Client: A tyrosine on one of the target's helices stands out at this site, offering both an aromatic ring and a hydroxyl. The target is a bacterial enoyl-CoA hydratase, possibly just one domain, and the binder is a nanobody.

Target sequence: MILPEFETIEMSRRGRILTIMLNRPDKLNAFDAALHRELPKAIDFASHDPGSDIIILTGAGRAFSAGGDMNWQQDGYDEPARFEVTVREARQIIFGLIDCEKPVIARINGPAVGLGATIALFCDISFMAQSTYISDPHVSVGMVAGDGGAVIWPQLIGFARAKEYLLTGDRILAPAAAQMGLVNHAVHDDELDQRVDAFADRLASGAQQAIRYSKLTMNVALRQLAASIMDVGLGYESLTNISDDHREALLAFREKRPPRFGPERPS

Starting nanobody: EVQLVESGGGLVQAGGSLRLSCAASGSSFSPYIMGWYRQAPGKQRVVVASIMSDGTTLYSNSVKGRFTISRDNAKNTVYLQMNSLKPEDTAVYYCWLMTTSFRYYWGQGTQVTVSS

Predicted complex (target, then binder):
């Protein structure tokens, strides 16, 4: 089957292993409208591709993904109707990863931030370069981690740790992320590709039907949880998308200064 | 599809009050977030206040403490009580609604003029 061609994503096969590579390296693989539209299509293709059994998700260049592009966030603030499409695509990305029968391995080759963290953490198995970090700083731009973060972080590290990191946006270095169970493995940077390929090869040599149905069985509860949370989270994200705090964060970014959050007090 | 009809605008002196109403009608929709934005002549639209179906509210900093948004879910109607009005509040006020399918609709607008 011929691999689809995307503007912002490179797809390739090695044997029965299909790689989805986020391919905006000059922008640290930040999500603009095109990448956000294309990723759910890439996941859908990979899920149904008869030529592969194992999927690797990774980023080109020095980042996994830096999260939402600030110009793209500004566009969503200026024209809130764009959020209908953003929400639809966000659901397609998250439920696409959950519903995919094949194992999806995250190769976290560099910083994974915001939506970048979210998609990495919804992969089934994660390998993270030891020198990098993961964070979800939605709150730092006046937004909610409503496009999947609030679903997945508590499941991996419990509510106490998840609340600390999601309410602060603090970075977690790879060794600490592995120690707390946020990611499966933190590995030396020079060994990342080999470790991911060896693991993918091991899975590809396994009993594919048993592997796939084991993933789907484990994901029954995760899917129900995501279905119950995502609309509320996306609702709060839609609400905060139009907030003065989000406007201030966007302005502060353009002016290269810290944002000033807070309500106007009556005089 | 979904139609929004604003009412309650007009001319008022500084320090006065107005109450805006916006009724949503149509077939096969469920309101999720309702709200108001305003646009002064020659300026960009800015959001004033919004209210989610669970009652959660969000206000712009310029109106917090002076304006109160509320909704009647049975009537699909959103209200904006505007107290302590200032000349800076002069604008066309537009009602908007986002459905549970995250689709946005806007009204035609109602003029609010605050004289000094």
């Amino acid at each position: 089957m011929i691999l689809p061609e995307f503007e912002t994503i490179e797809m390739s096969r090695r044997g029965r292993i299909l790689t989805i590579m986020l391919n905006r390296p000059d922008k640290l693989n930040a999500f603009d409208a095109a990448l956000h539209r294309e990723l759910p299509k890439a996941i859908d293709f990979a899920s149904h591709d008869p030529g592969s059994d194992i999927i690797i998700l990774t980023g080109a260049g020095r980042a996994f993904s830096a999260g939402g592009d600030m110009n793209w966030q500004q566009d969503g603030y200026d024209e809130p109707a764009r959020f209908e499409v953003t929400v639809r695509e966000a659901r397609q990305i998250i439920f696409g990863l959950i519903d995919c029968e094949k194992p999806v391995i995250a190769r976290i080759n560099g910083p994974a931030v915001g939506l970048g963290a979210t998609i990495a953490l919804f992969c089934d198995i994660s390998f993270m370069a030891q020198s990098t970090y993961i964070s979800d700083p939605h709150v730092s731009v006046g937004m909610v981690a409503g496009d999947g973060g609030a679903v997945i972080w508590p499941q991996l590290i419990g509510f106490a740790r998840a609340k600390e990191y999601l309410l602060t946006g603090d970075r977690i270095l790879a060794p600490a992320a592995a120690q707390m169970g946020l990611v499966n493995h933190a590995v030396h940077d020079d060994e990342l590709d080999q470790r991911v390929d060896a693991f993918a090869d091991r899975l590809a040599s396994g009993a594919q039907q048993a592997i796939r149905y084991s993933k789907l069985t484990m994901n029954v509860a995760l899917r129900q949880l995501a279905a119950s949370i995502m609309d509320v989270g996306l609702g709060y994200e839609s609400l905060t998308n139009i907030s003065d705090d989000h406007r201030e964060a966007l302005l502060a970014f353009r002016e290269k200064r810290p944002p000033r959050f807070g309500p106007e007090r009556p005089s | 599809e979904v139609q929004l009809v604003e009412s309650g605008g007009g001319l008022v002196q500084a320090g006065g009050s107005l109450r805006l109403s916006c009724a949503a009608s149509g077939s096969s929709f469920s309101p999720y977030i309702m709200g108001w934005y305003r646009q002064a002549p020659g300026k960009q639209r800015v959001v004033v206040a919004s209210i989610m179906s669970d009652g959660t509210t969000l206000y712009s900093n310029s109106v917090k403490g002076r304006f109160t948004i509320s909704r009647d879910n049975a009537k699909n109607t959103v209200y904006l009580q505007m107290n302590s009005l200032k000349p800076e509040d002069t604008a066309v006020y537009y009602c908007w609604l986002m459905t549970t399918s995250f689709r946005y609709y806007w009204g035609q607008g109602t003029q609010v003029t605050v004289s000094s």

Consultant: That is the target's Y236, numbering sequentially along each chain rather than by an antibody scheme. All structures and binding effects here are computed predictions, not bench measurements.

Client: The binder's Y32, in CDR1, hydrogen-bonds to the backbone of target D231 and rests against G235. Can you tell me whether Y32→K improves or worsens binding?

Consultant: It worsens predicted binding greatly, and no reliable bound arrangement emerges. In this sequence, a flexible lysine apparently cannot stand in for the ring and its hydrogen bond.

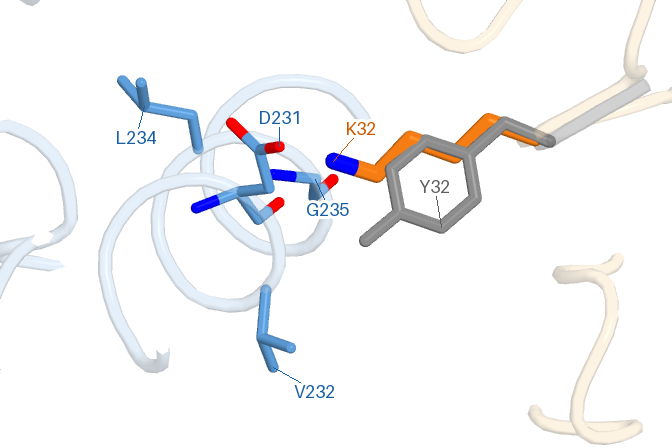
Y32→K laid onto the earlier pose near target D231 and G235, with the old side chain gray, the new one orange and target residues blue. Throughout, dashed lines are the polar contacts of just the one model drawn; a bond that most other predictions lack is treated as absent in the text.

Client: The binder's I33, in CDR1, contacts target L239, while F102, in CDR3, lies against target V87, L234 and G235. In what direction, if any, would I33→F/F102→I move binding?

Consultant: Steeply downward, by prediction, with no trustworthy placement of the binder. Both positions stay hydrophobic, so shape may be the trouble, though either mutation could be responsible.

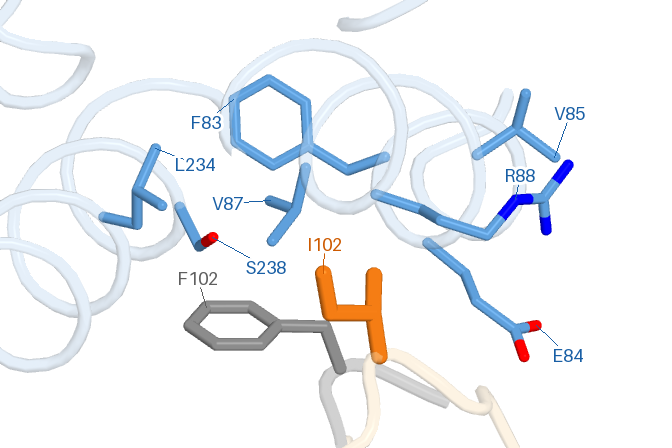
F102→I laid onto the earlier pose, among target residues including V87 and L234.

Client: In CDR2, S53 has no lasting target contact and T56 leans on target Y236. Could S53→D/T56→V give the binder a tighter hold?

Consultant: Yes, a tighter hold is predicted, and this design becomes the running best. D53 makes no lasting contact either, and V56 still meets Y236. Swapping threonine's hydroxyl for a methyl may suit the aromatic ring, but the mutations come together, so neither earns the credit alone.

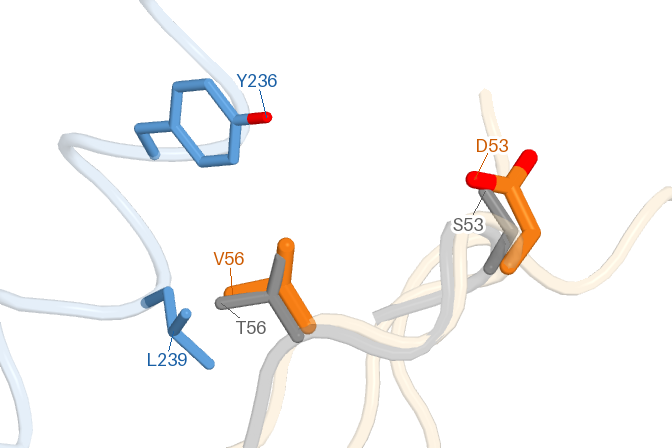
T56→V and S53→D, with target Y236 and L239.

Client: In that design, the binder's F102 touches target V87, R91, L234 and G235. Should F102→N be considered a gain-of-binding variant?

Consultant: No, it loses a great deal of predicted binding, and the complex cannot be modelled with confidence. A small polar amide probably cannot cover the largely nonpolar patch between two target helices as the phenyl ring does.

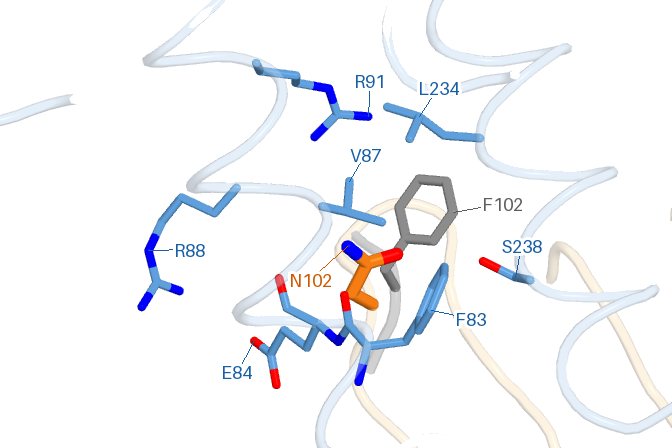
F102→N laid onto the earlier pose near target V87, R91 and L234.

Client: The binder's Y32 still meets target D231 and G235, and Y104, in CDR3, sits against target P80 and A81. I'd welcome your opinion on whether Y32→G/Y104→L pushes affinity up or down.

Consultant: Far down, in the prediction, leaving no dependable pose. Glycine removes one side chain entirely, and leucine lacks the flat face that tyrosine can lay against a proline. Either loss might explain it.

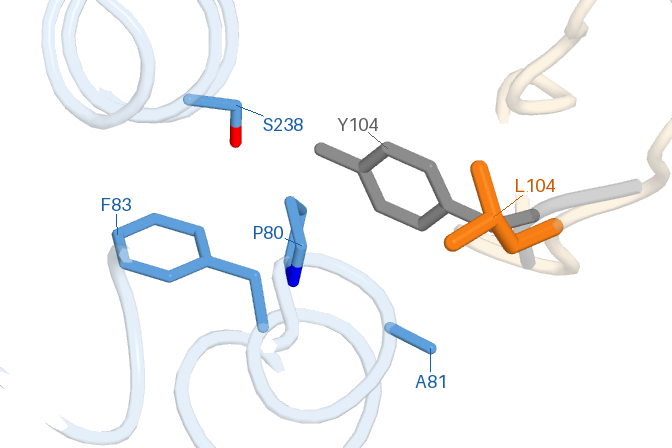
Y104→L laid onto the earlier pose near target P80 and A81.

Client: Take Y32→K again, now with D53 and V56 in the binder. The tyrosine has the same hydrogen bond to target D231 and contact with G235. Any binding penalty?

Consultant: None; it's a predicted bonus, and this is the new running best. K32 keeps the G235 contact but gives up the hydrogen bond, so the contacts don't explain the gain. Its positive charge might complement target D231 or the binder's new D53. Evidently the same mutation can fare very differently once other positions change.

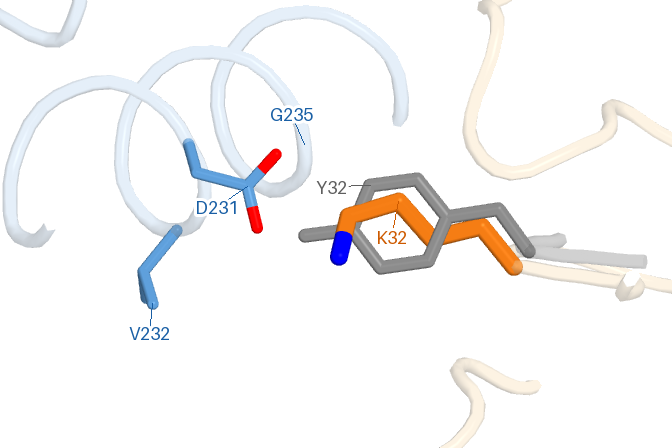
Y32→K beside target D231, V232 and G235.

Client: The binder's L58, in CDR2, lies against target L239 and S243, and S101, in CDR3, just grazes target E84. Does L58→P/S101→R improve or worsen binding?

Consultant: It worsens it badly, as modelled. P58 only brushes L239, and R101 finds no steady partner. The binder's S60 gains a hydrogen bond to target D244 and its W106 reaches P80, but K32 loses its contact with G235 and I33 with S238. Proline may disturb the strand and shift the binder, although the arginine could contribute too.

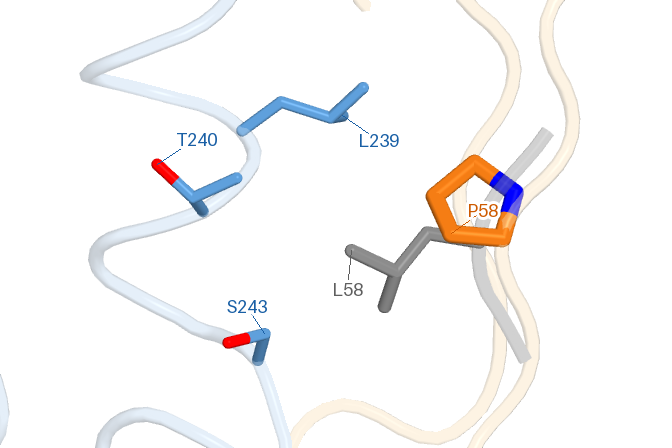
L58→P near target L239, T240 and S243.

Client: The binder's S50, in CDR2, lightly touches target L239 and I242, while F102 contacts target V87, L234, G235 and S238. Which way would S50→K/F102→Y move binding?

Consultant: Sharply downward is the expectation, with no convincing pose. Lysine would bring bulk and charge to a hydrophobic spot, and tyrosine would add a hydroxyl to another. This design cannot separate the effects.

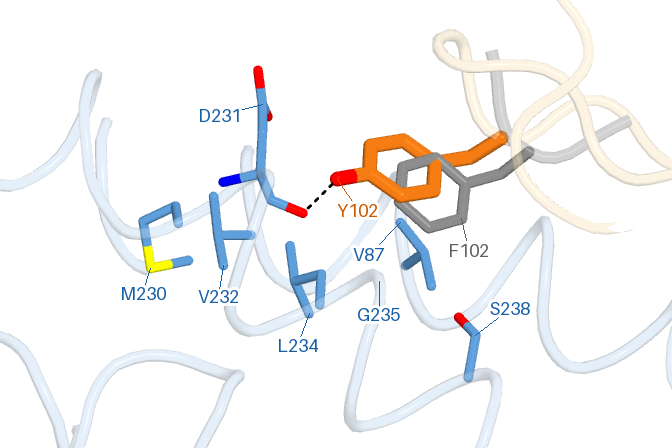
F102→Y among target residues including V87, L234, G235 and S238.

Client: With the binder's S101 skimming target E84 and F102 in that same patch, could S101→K/F102→N tighten the hold?

Consultant: No, the predicted hold is much looser, and the binder's position is uncertain. F102→N was already damaging by itself, so it may suffice here. Any attraction between lysine and E84 does not rescue it.

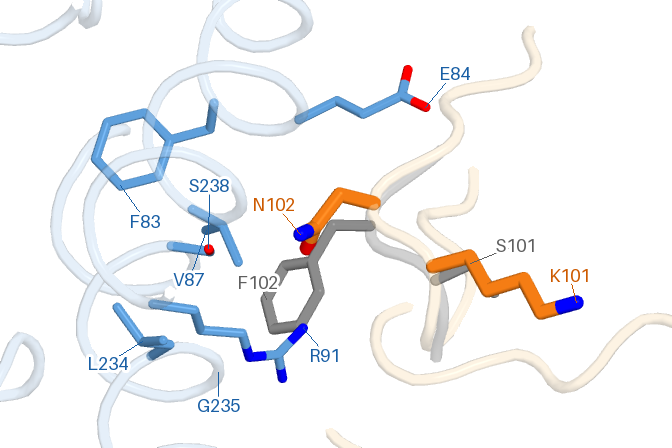
F102→N and S101→K laid onto the earlier pose near target E84, V87 and L234.

Client: In CDR2, M52 lies across target G235 and Y236, while D53 has no steady contact. Is M52→A/D53→N a gain-of-binding variant?

Consultant: No, the computed loss is large, and no credible complex results. Glycine leaves an open stretch on the target helix that methionine can cover and alanine probably cannot. Removing the charge at binder position 53 may also matter.

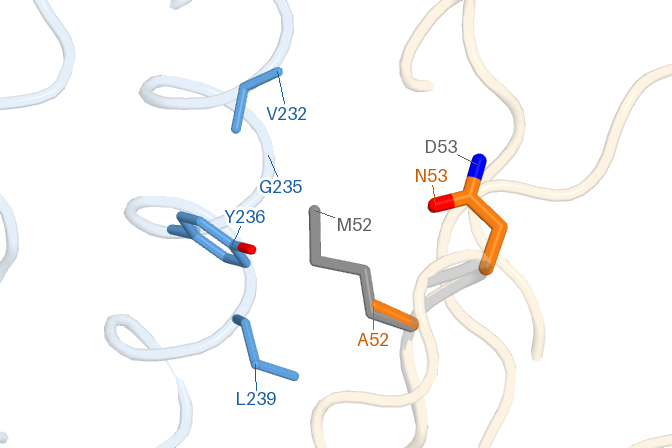
M52→A and D53→N laid onto the earlier pose near target G235, Y236 and L239.

Client: The binder's D54, also in CDR2, hydrogen-bonds to target Y236. Would you say D54→E pushes affinity up or down?

Consultant: Neither direction, the prediction suggests, so the running best stands. E54 keeps the hydrogen bond. The binder's M52 gains contact with target L239, while K32 slips off G235 and V56 off Y236. The longer acid seems to rearrange things without net benefit.

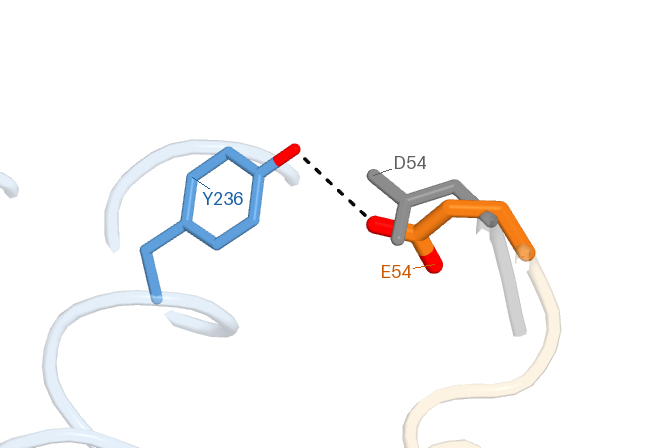
D54→E beside target Y236.

Client: Any binding penalty from D54→N, replacing that same hydrogen-bond partner of target Y236?

Consultant: None; it brings a predicted improvement and becomes the running best. N54 retains the bond with aspartate's reach but no charge. Since glutamate offers no gain, shedding a negative charge, perhaps because the binder's D53 is next door, is a plausible reason.

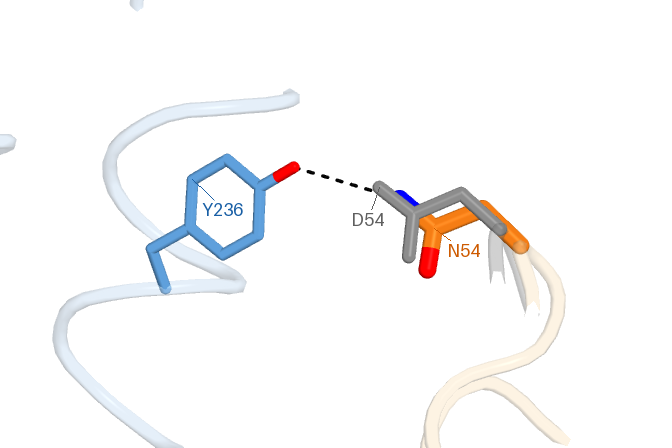
D54→N beside target Y236.

Client: The binder's V56 rests on target Y236, and S101 is at the fringe of target E84. Is V56→T/S101→G better or worse for binding?

Consultant: Much worse, by prediction, with no well-defined pose. Threonine returns a polar group to the tyrosine contact, and glycine may loosen CDR3 just before F102. The result fits a preference for valine without establishing one.

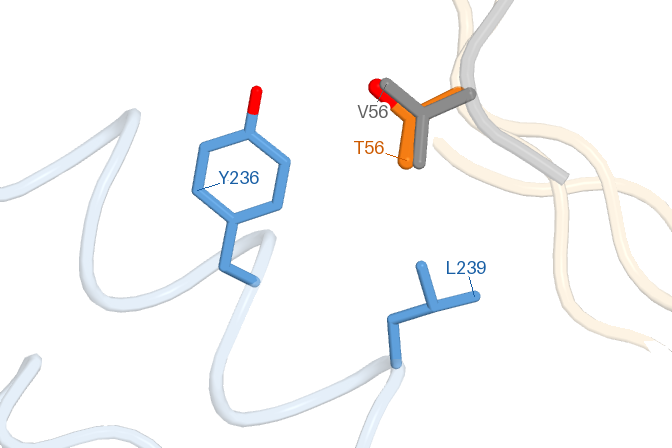
V56→T near target Y236 and L239.

Client: The binder's K32 now makes only glancing contact with target D231 and G235. In what direction, if any, would K32→L move binding?

Consultant: Downward, in the model. L32 merely brushes G235, and the binder's F102 loses its contact with target S238. In this background, a charged side chain may suit the surroundings of D231 better than a purely hydrophobic one.

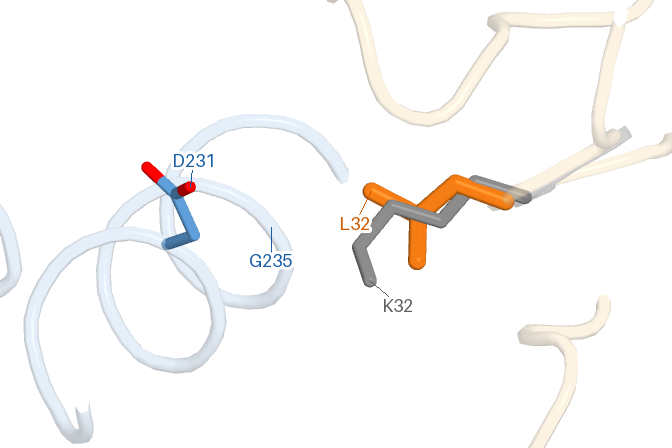
K32→L near target D231 and G235.

Client: Could S101→A, where the binder's serine hardly reaches target E84, give a tighter hold?

Consultant: No, the predicted hold stays similar, and the running best is unchanged. A101 grazes E84 just as serine does, which suggests that the hydroxyl contributes little.

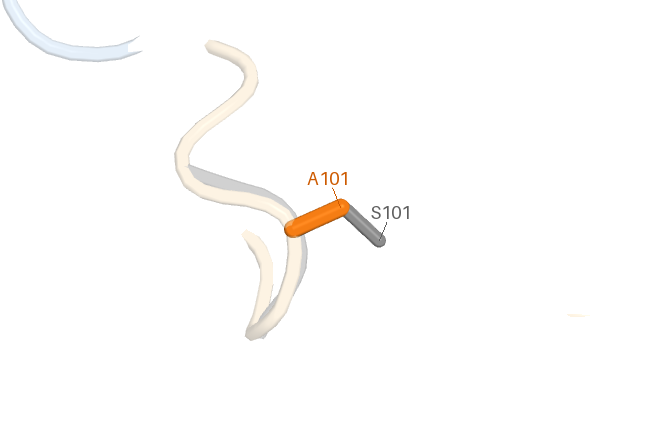
S101→A, with no target residue close enough to be drawn.

Client: Which design comes out best overall?

Consultant: The one carrying Y32→K/S53→D/D54→N/T56→V. Its predicted binding is far better than the starting nanobody's, though the modelled interface is only moderately certain.

Final sequence: EVQLVESGGGLVQAGGSLRLSCAASGSSFSPKIMGWYRQAPGKQRVVVASIMDNGVTLYSNSVKGRFTISRDNAKNTVYLQMNSLKPEDTAVYYCWLMTTSFRYYWGQGTQVTVSS

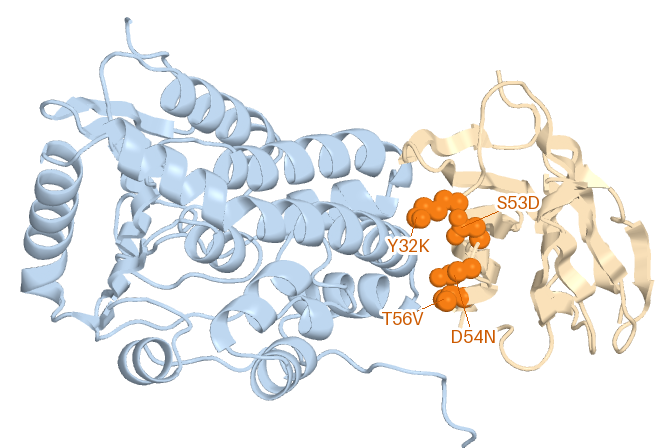
The whole final complex, with the target pale blue, the binder pale orange and the side chains that differ from the start as orange spheres.

Client: So what does this target want from a binder?

Consultant: The predictions favor hydrophobic coverage of the target helix from L234 to I242, with polar contacts around the edges. Binder F102 is the clearest requirement, a plain aromatic ring against target V87, L234, G235 and S238. Around target Y236, the favored combination is M52 and V56 for nonpolar contact and a neutral N54 for the hydrogen bond. At binder position 32, lysine is favored, but only in designs already carrying D53 and V56.

The binder's I33, L58 and M98 cover target S238 and L239, and its V47 and W96 meet I242. Further out, binder Y104 lies on target P80 and A81, R103 forms a salt bridge with E84, and N61 hydrogen-bonds to D244 and G262. None of these is tested alone, so their roles rest mainly on the modelled structure.

The predictions argue against replacing F102, especially with a small polar residue, and against leucine at 32. Position 101 accepts serine or alanine. Proline at 58, lysine at 50, phenylalanine at 33, alanine at 52 and leucine at 104 also look worth avoiding, though each appears only alongside another mutation.